Substitutions in a minibinder against THEM4

The target is acyl-coenzyme A thioesterase THEM4: MSATDRPELGVDDYCFACGRANPKGLHLTFRFEGEEYVCDFTAAREYQGWTDILHGGIVSTVMDEVMTRMLWERRISAMTAELTVRLKRPTPVGQPLTARAWLVSQRRRLYETEAELALADGTVTATATGKFLQVDPPGE

The starting binder is: DEKERKKLIKQVKKAVKALRKAAKKLGPDDAAMARAAADDLEKALREHGGNLIKLAYNARRAVHKHRFKFHQSGDEELIEIIEALAEILQ

All structures and binding effects described here come from computation, and none is an experimental measurement.

Step 1 makes the binder substitutions I53N/Y57Q, and predicted binding is essentially unchanged. In the binder's third helix, I53 rests against target G122, while Y57 hydrogen-bonds to target R100 and lies against A118 and G122. Neither amide replacement keeps a steady contact, which suggests that this patch contributes little. The starting design remains the current lead.

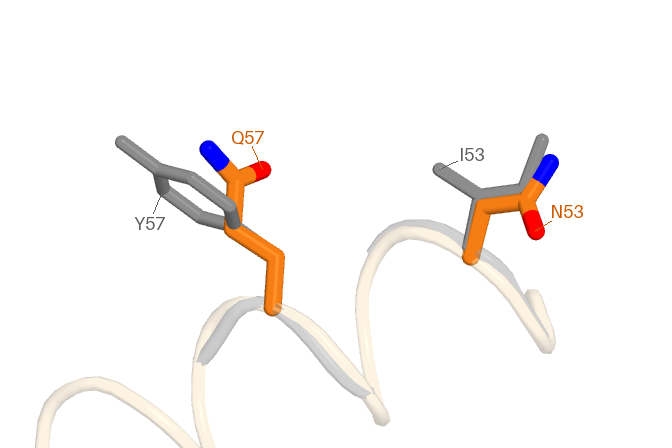
I53N/Y57Q, with the old binder overlaid on the new pose and no target residue in range; close-ups show old side chains in gray, new ones in orange and target residues in blue. The close-ups each come from a single predicted structure, whose polar contacts are dashed; the text goes by what most predictions agree on, which may be fewer bonds.

In step 2, F68H/H71F is predicted to impair binding. Binder F68 covers L103, S105 and Q106 on a target strand, and binder H71 grazes V104 and S105. The variant has no reliable pose. Histidine may be too polar to replace the phenyl ring at 68, although the change at 71 could also be responsible.

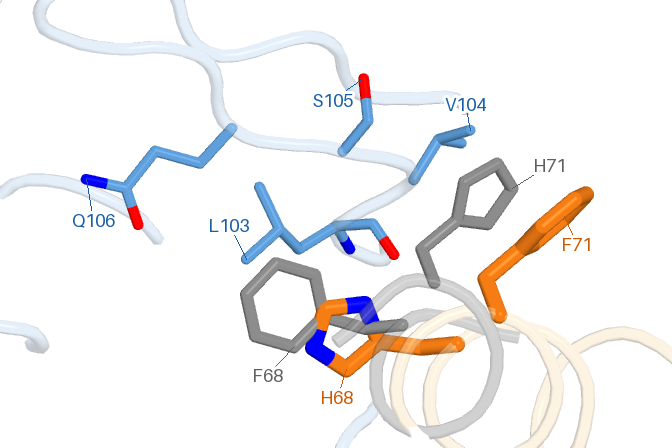
F68H/H71F with target L103, V104, S105 and Q106.

Predicted affinity also decreases in step 3, with K65D/R67L/F68L, and the binding position becomes uncertain. Binder R67 lies along target V104 and forms a salt bridge with E114, which leucine cannot do. The variant also loses the ring at 68 and places an acid where binder K65 brushes target E35. Any of these could contribute.

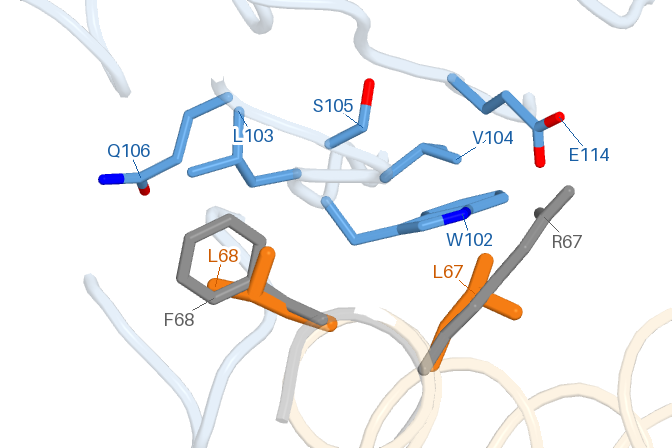
R67L and F68L with target W102 through Q106 and E114.

Step 4, F70I/L85I, is predicted to improve binding. Neither position, in the binder's third and fourth helices respectively, touches the target steadily before or after. Elsewhere, binder H71 settles against target V104 and binder Q72 gains a hydrogen bond to the backbone of target Q106, while binder H64 loses its hold on target E36. Repacking within the binder may shift the binding helix. This variant becomes the current lead.

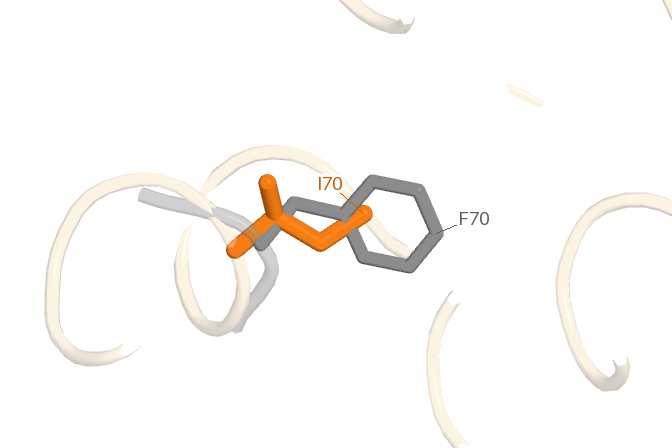
F70I, with no target residue near enough to draw.

With H64Y/K65R in step 5, the modelled interface deteriorates sharply, leaving no dependable pose. Binder H64 sits against target W102, where the larger tyrosine may not fit. Arginine preserves the charge at 65 near target E35, making it the less likely cause, but this step cannot separate the two.

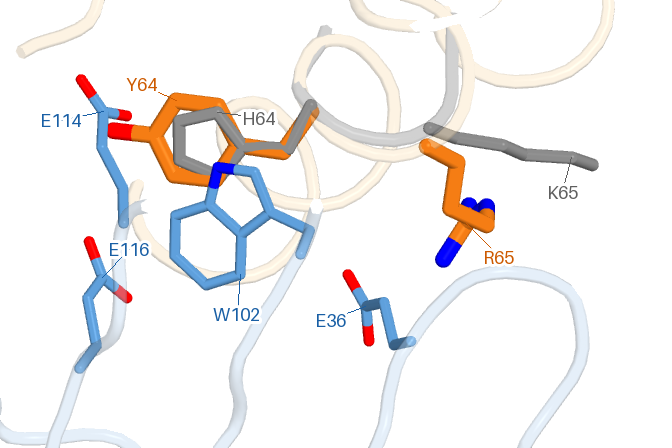
H64Y/K65R with target E36, W102, E114 and E116.

Step 6 introduces H64R/F68E, and predicted binding is greatly reduced. The binder can no longer be placed reliably. A long, charged side chain replaces the compact ring beside target W102, and a carboxylate replaces the ring covering target L103, S105 and Q106. Burying either charge could be costly.

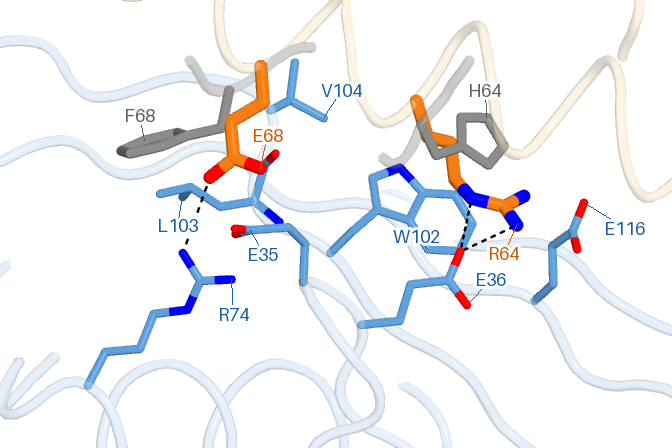
H64R/F68E with nearby target residues including E35, E36, W102 and L103.

In step 7, K54L/R60E/F68W causes a large drop in predicted affinity, with no well-defined complex. Binder R60 forms a salt bridge with target E116, so glutamate would plausibly turn attraction into repulsion. Tryptophan may also be too bulky at 68. Binder K54 has only a marginal contact with target D121 to lose.

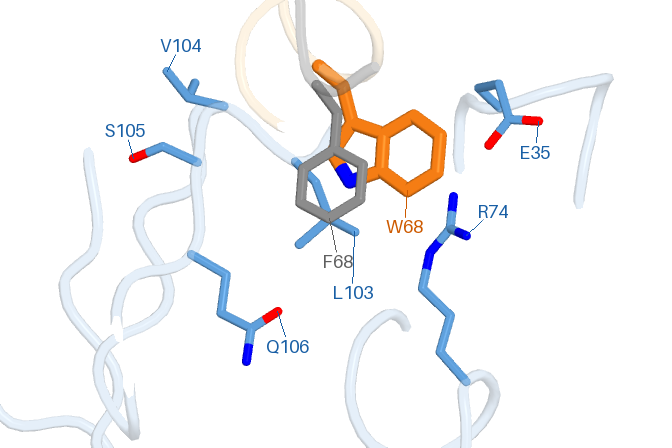
F68W overlaid on the earlier pose, with target E35, R74 and L103 through Q106.

Predicted binding is about the same after step 8, A59S. This position in the binder's third helix makes no steady target contact as either small residue. A salt bridge appears between binder R61 and target E33 without a clear benefit, and the current lead is kept.

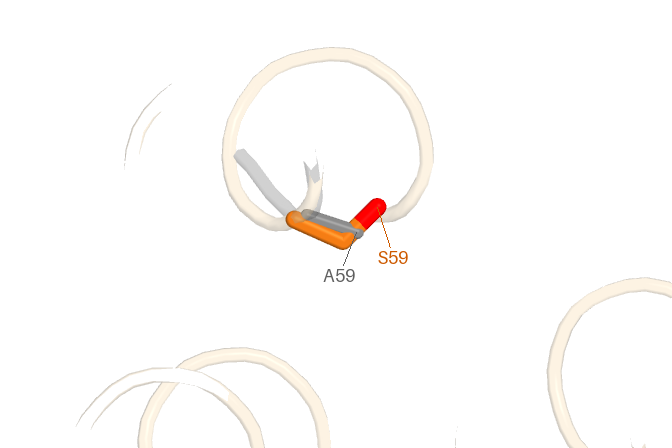
A59S, with no target residue in range.

Step 9, I53Q/E77I, is predicted to impair binding severely and yields no trustworthy pose. Binder I53 touches target G122, but that contact appeared dispensable in step 1, and E77 in the binder's fourth helix has no steady target partner. The contacts do not explain this result.

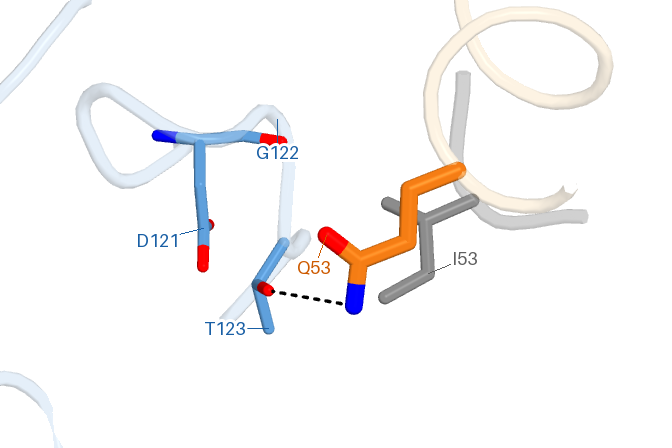
I53Q with target D121, G122 and T123.

In step 10, H64N increases predicted affinity. Asparagine lies against target W102 just as histidine does, so no new partner accounts for the gain. Its smaller, neutral amide may fit this site more comfortably, a reading consistent with the poor results of the variants carrying tyrosine or arginine here. The substitution is carried forward into the current lead.

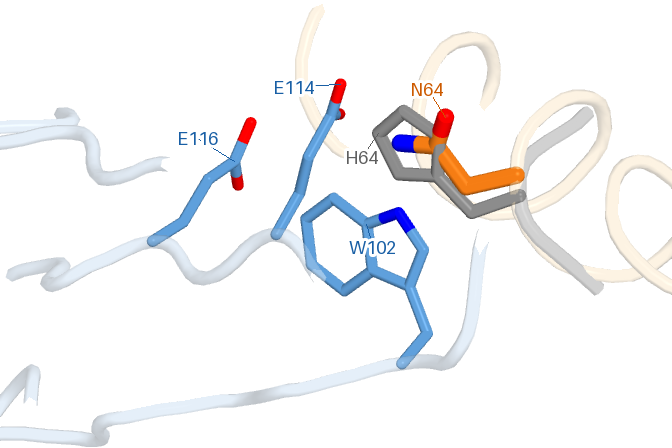
H64N with target W102, E114 and E116.

The modelled interface deteriorates greatly with N64W/R67L/F68N in step 11, and the pose is unresolved. The variant puts a bulky ring beside target W102, removes the charge that pairs with target E114, and withdraws the aromatic cover from target L103 through Q106. Each is a plausible liability, and none is isolated.

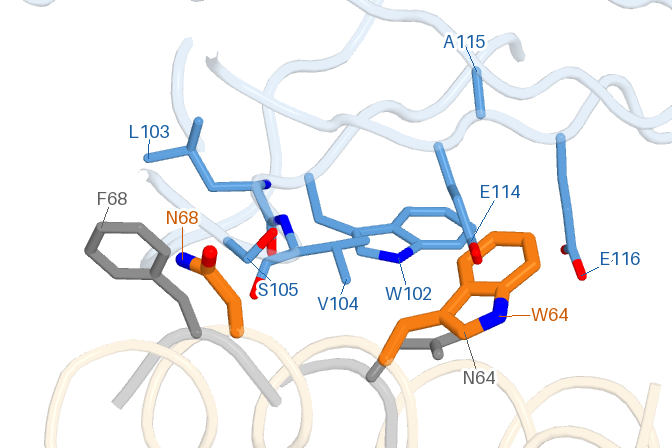
N64W and F68N overlaid on the earlier pose, with target W102 through S105 and E114 through E116.

Step 12 tests H71L/Q72S, and predicted binding is much reduced, with no credible placement. In the current lead, binder H71 lies against target V104 and S105, and binder Q72 hydrogen-bonds to the backbone of target Q106. Serine is probably too short to reach that backbone, and leucine may fit the strand less well than a flat ring.

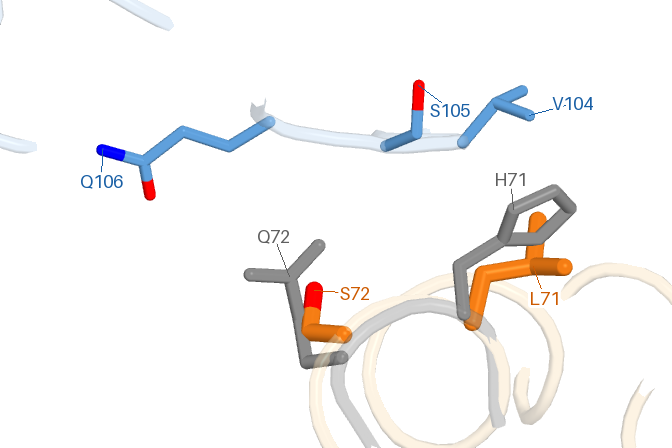
H71L/Q72S with target V104, S105 and Q106.

I88A, in step 13, leaves predicted binding effectively unchanged. Neither side chain at this position in the binder's fourth helix contacts the target steadily, and the lost bulk appears to be tolerated. The substitution is not retained.

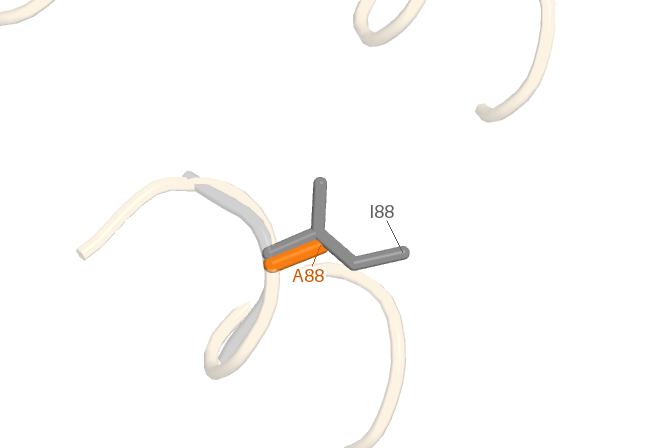
I88A, with no target residue close enough to show.

In step 14, K54L/H71Y lowers predicted affinity steeply, and no reliable pose remains. Tyrosine may crowd target V104 and S105, which accommodate the smaller binder H71. However, K54L removes a charge near target D121 and also occurs in the poor variant of step 7, so it cannot be excluded.

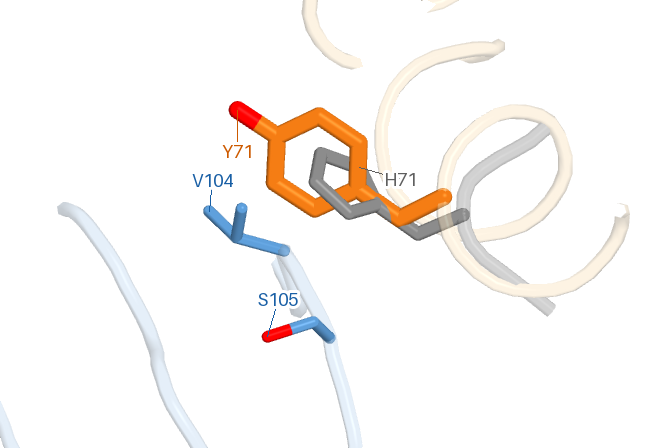
H71Y overlaid on the earlier pose, with target V104 and S105.

Step 15 makes K65R alone, and predicted binding shows no clear change. Arginine, like lysine, only skims target E35, and the current lead stays. This tolerance points to H64Y as the likelier cause of the loss in step 5, although the surrounding binder sequence now differs.

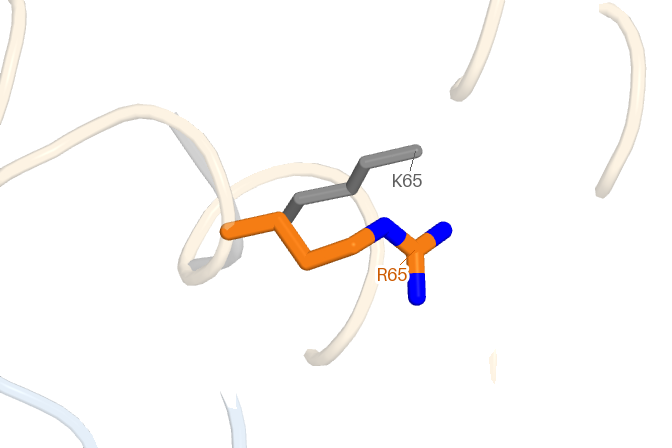
K65R, with no target residue in range.

With D1S/L26A/A37L in step 16, the modelled interface improves. Binder positions 1 and 26 are in loops and 37 is in the second helix, all without steady target contacts before or after. Even so, binder R61 gains a salt bridge to target E116, and binder N64 now touches and hydrogen-bonds to target E36, while binder F68 loses contact with target V104. The effect is presumably indirect and cannot be assigned to one substitution. All three enter the current lead.

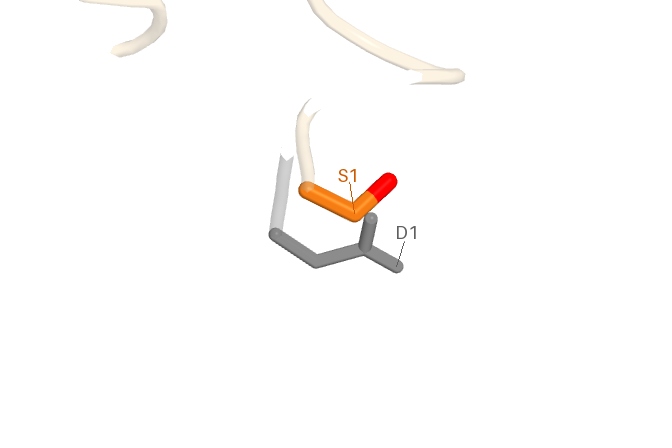
D1S, with no target residue nearby.

Step 17, F68L/Q72H, is predicted to impair binding strongly. Binder L68 keeps contact with target L103 but not with S105 or Q106, which phenylalanine reaches. Binder H72 loses the contact and backbone hydrogen bond that glutamine makes with target Q106, and binder H71 comes away from target V104. This end of the helix appears to loosen from the strand.

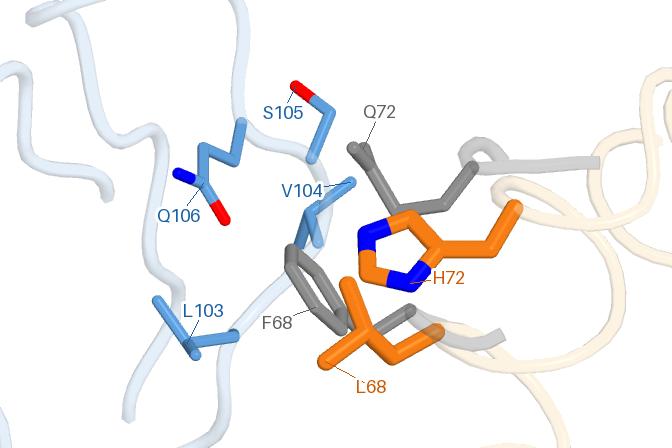
F68L/Q72H with target L103 through Q106.

Predicted affinity decreases substantially with R67Y/F68Y in step 18, and the pose is again uncertain. Tyrosine at binder position 67 cannot form the salt bridge with target E114. At 68 it keeps the ring but adds a hydroxyl that may lack room or a partner along the target strand.

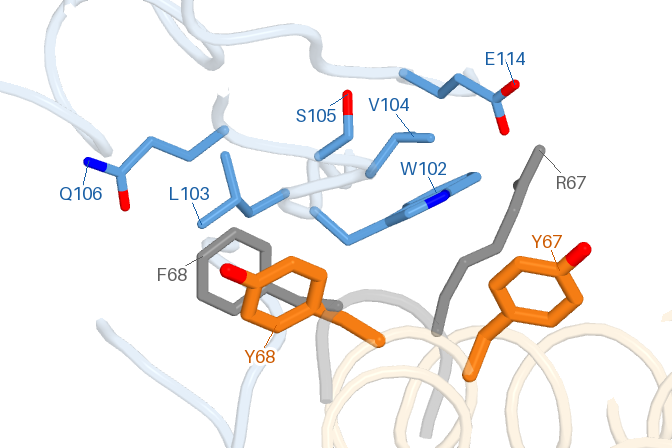
R67Y/F68Y with target W102 through Q106 and E114.

In step 19, R67D/Q90E greatly reduces predicted binding and gives no dependable complex. Aspartate reverses the charge facing target E114 and is probably too short to cover V104. Binder Q90, at the chain's end, lightly touches target K88 and E114, so glutamate there may add to the repulsion from E114.

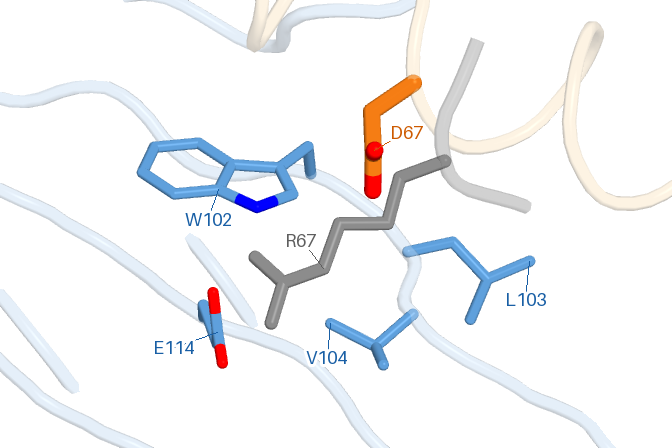
R67D with target W102, L103, V104 and E114.

The best design overall is that of step 16, combining F70I/L85I, H64N and D1S/L26A/A37L. Its modelled interface is confident, and its predicted binding is far better than that of the starting binder. Its sequence is: SEKERKKLIKQVKKAVKALRKAAKKAGPDDAAMARALADDLEKALREHGGNLIKLAYNARRAVNKHRFKIHQSGDEELIEIIEAIAEILQ

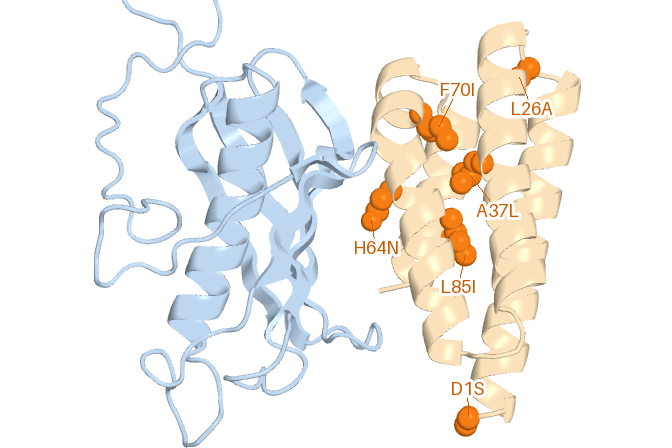
The final complex, with the target in pale blue, the binder in pale orange and the side chains that differ from the start as orange spheres.

The predictions favor a binder helix laid along the target strand from W102 to Q106, with positive side chains facing the neighboring glutamates. Binder R60 pairs with target E116, R61 with E36 and E116, and R67 with E114. Position 64 is best served by a compact polar residue, and asparagine there touches and hydrogen-bonds to both target E36 and W102. Further along, the predictions favor binder F68 over target L103, S105 and Q106, H71 against V104 and S105, and a glutamine at 72 that reaches the Q106 backbone. Binder positions 53 and 57 appear less demanding, and 65 accepts either lysine or arginine.

The changes to avoid are acids at binder positions 60 and 67, loss of the charge at 67, large side chains at 64, and replacement of F68, H71 or Q72. These were all tested in combinations, so their individual costs remain inferences. Positions away from the target also deserve attention, since two of the three predicted gains arise there.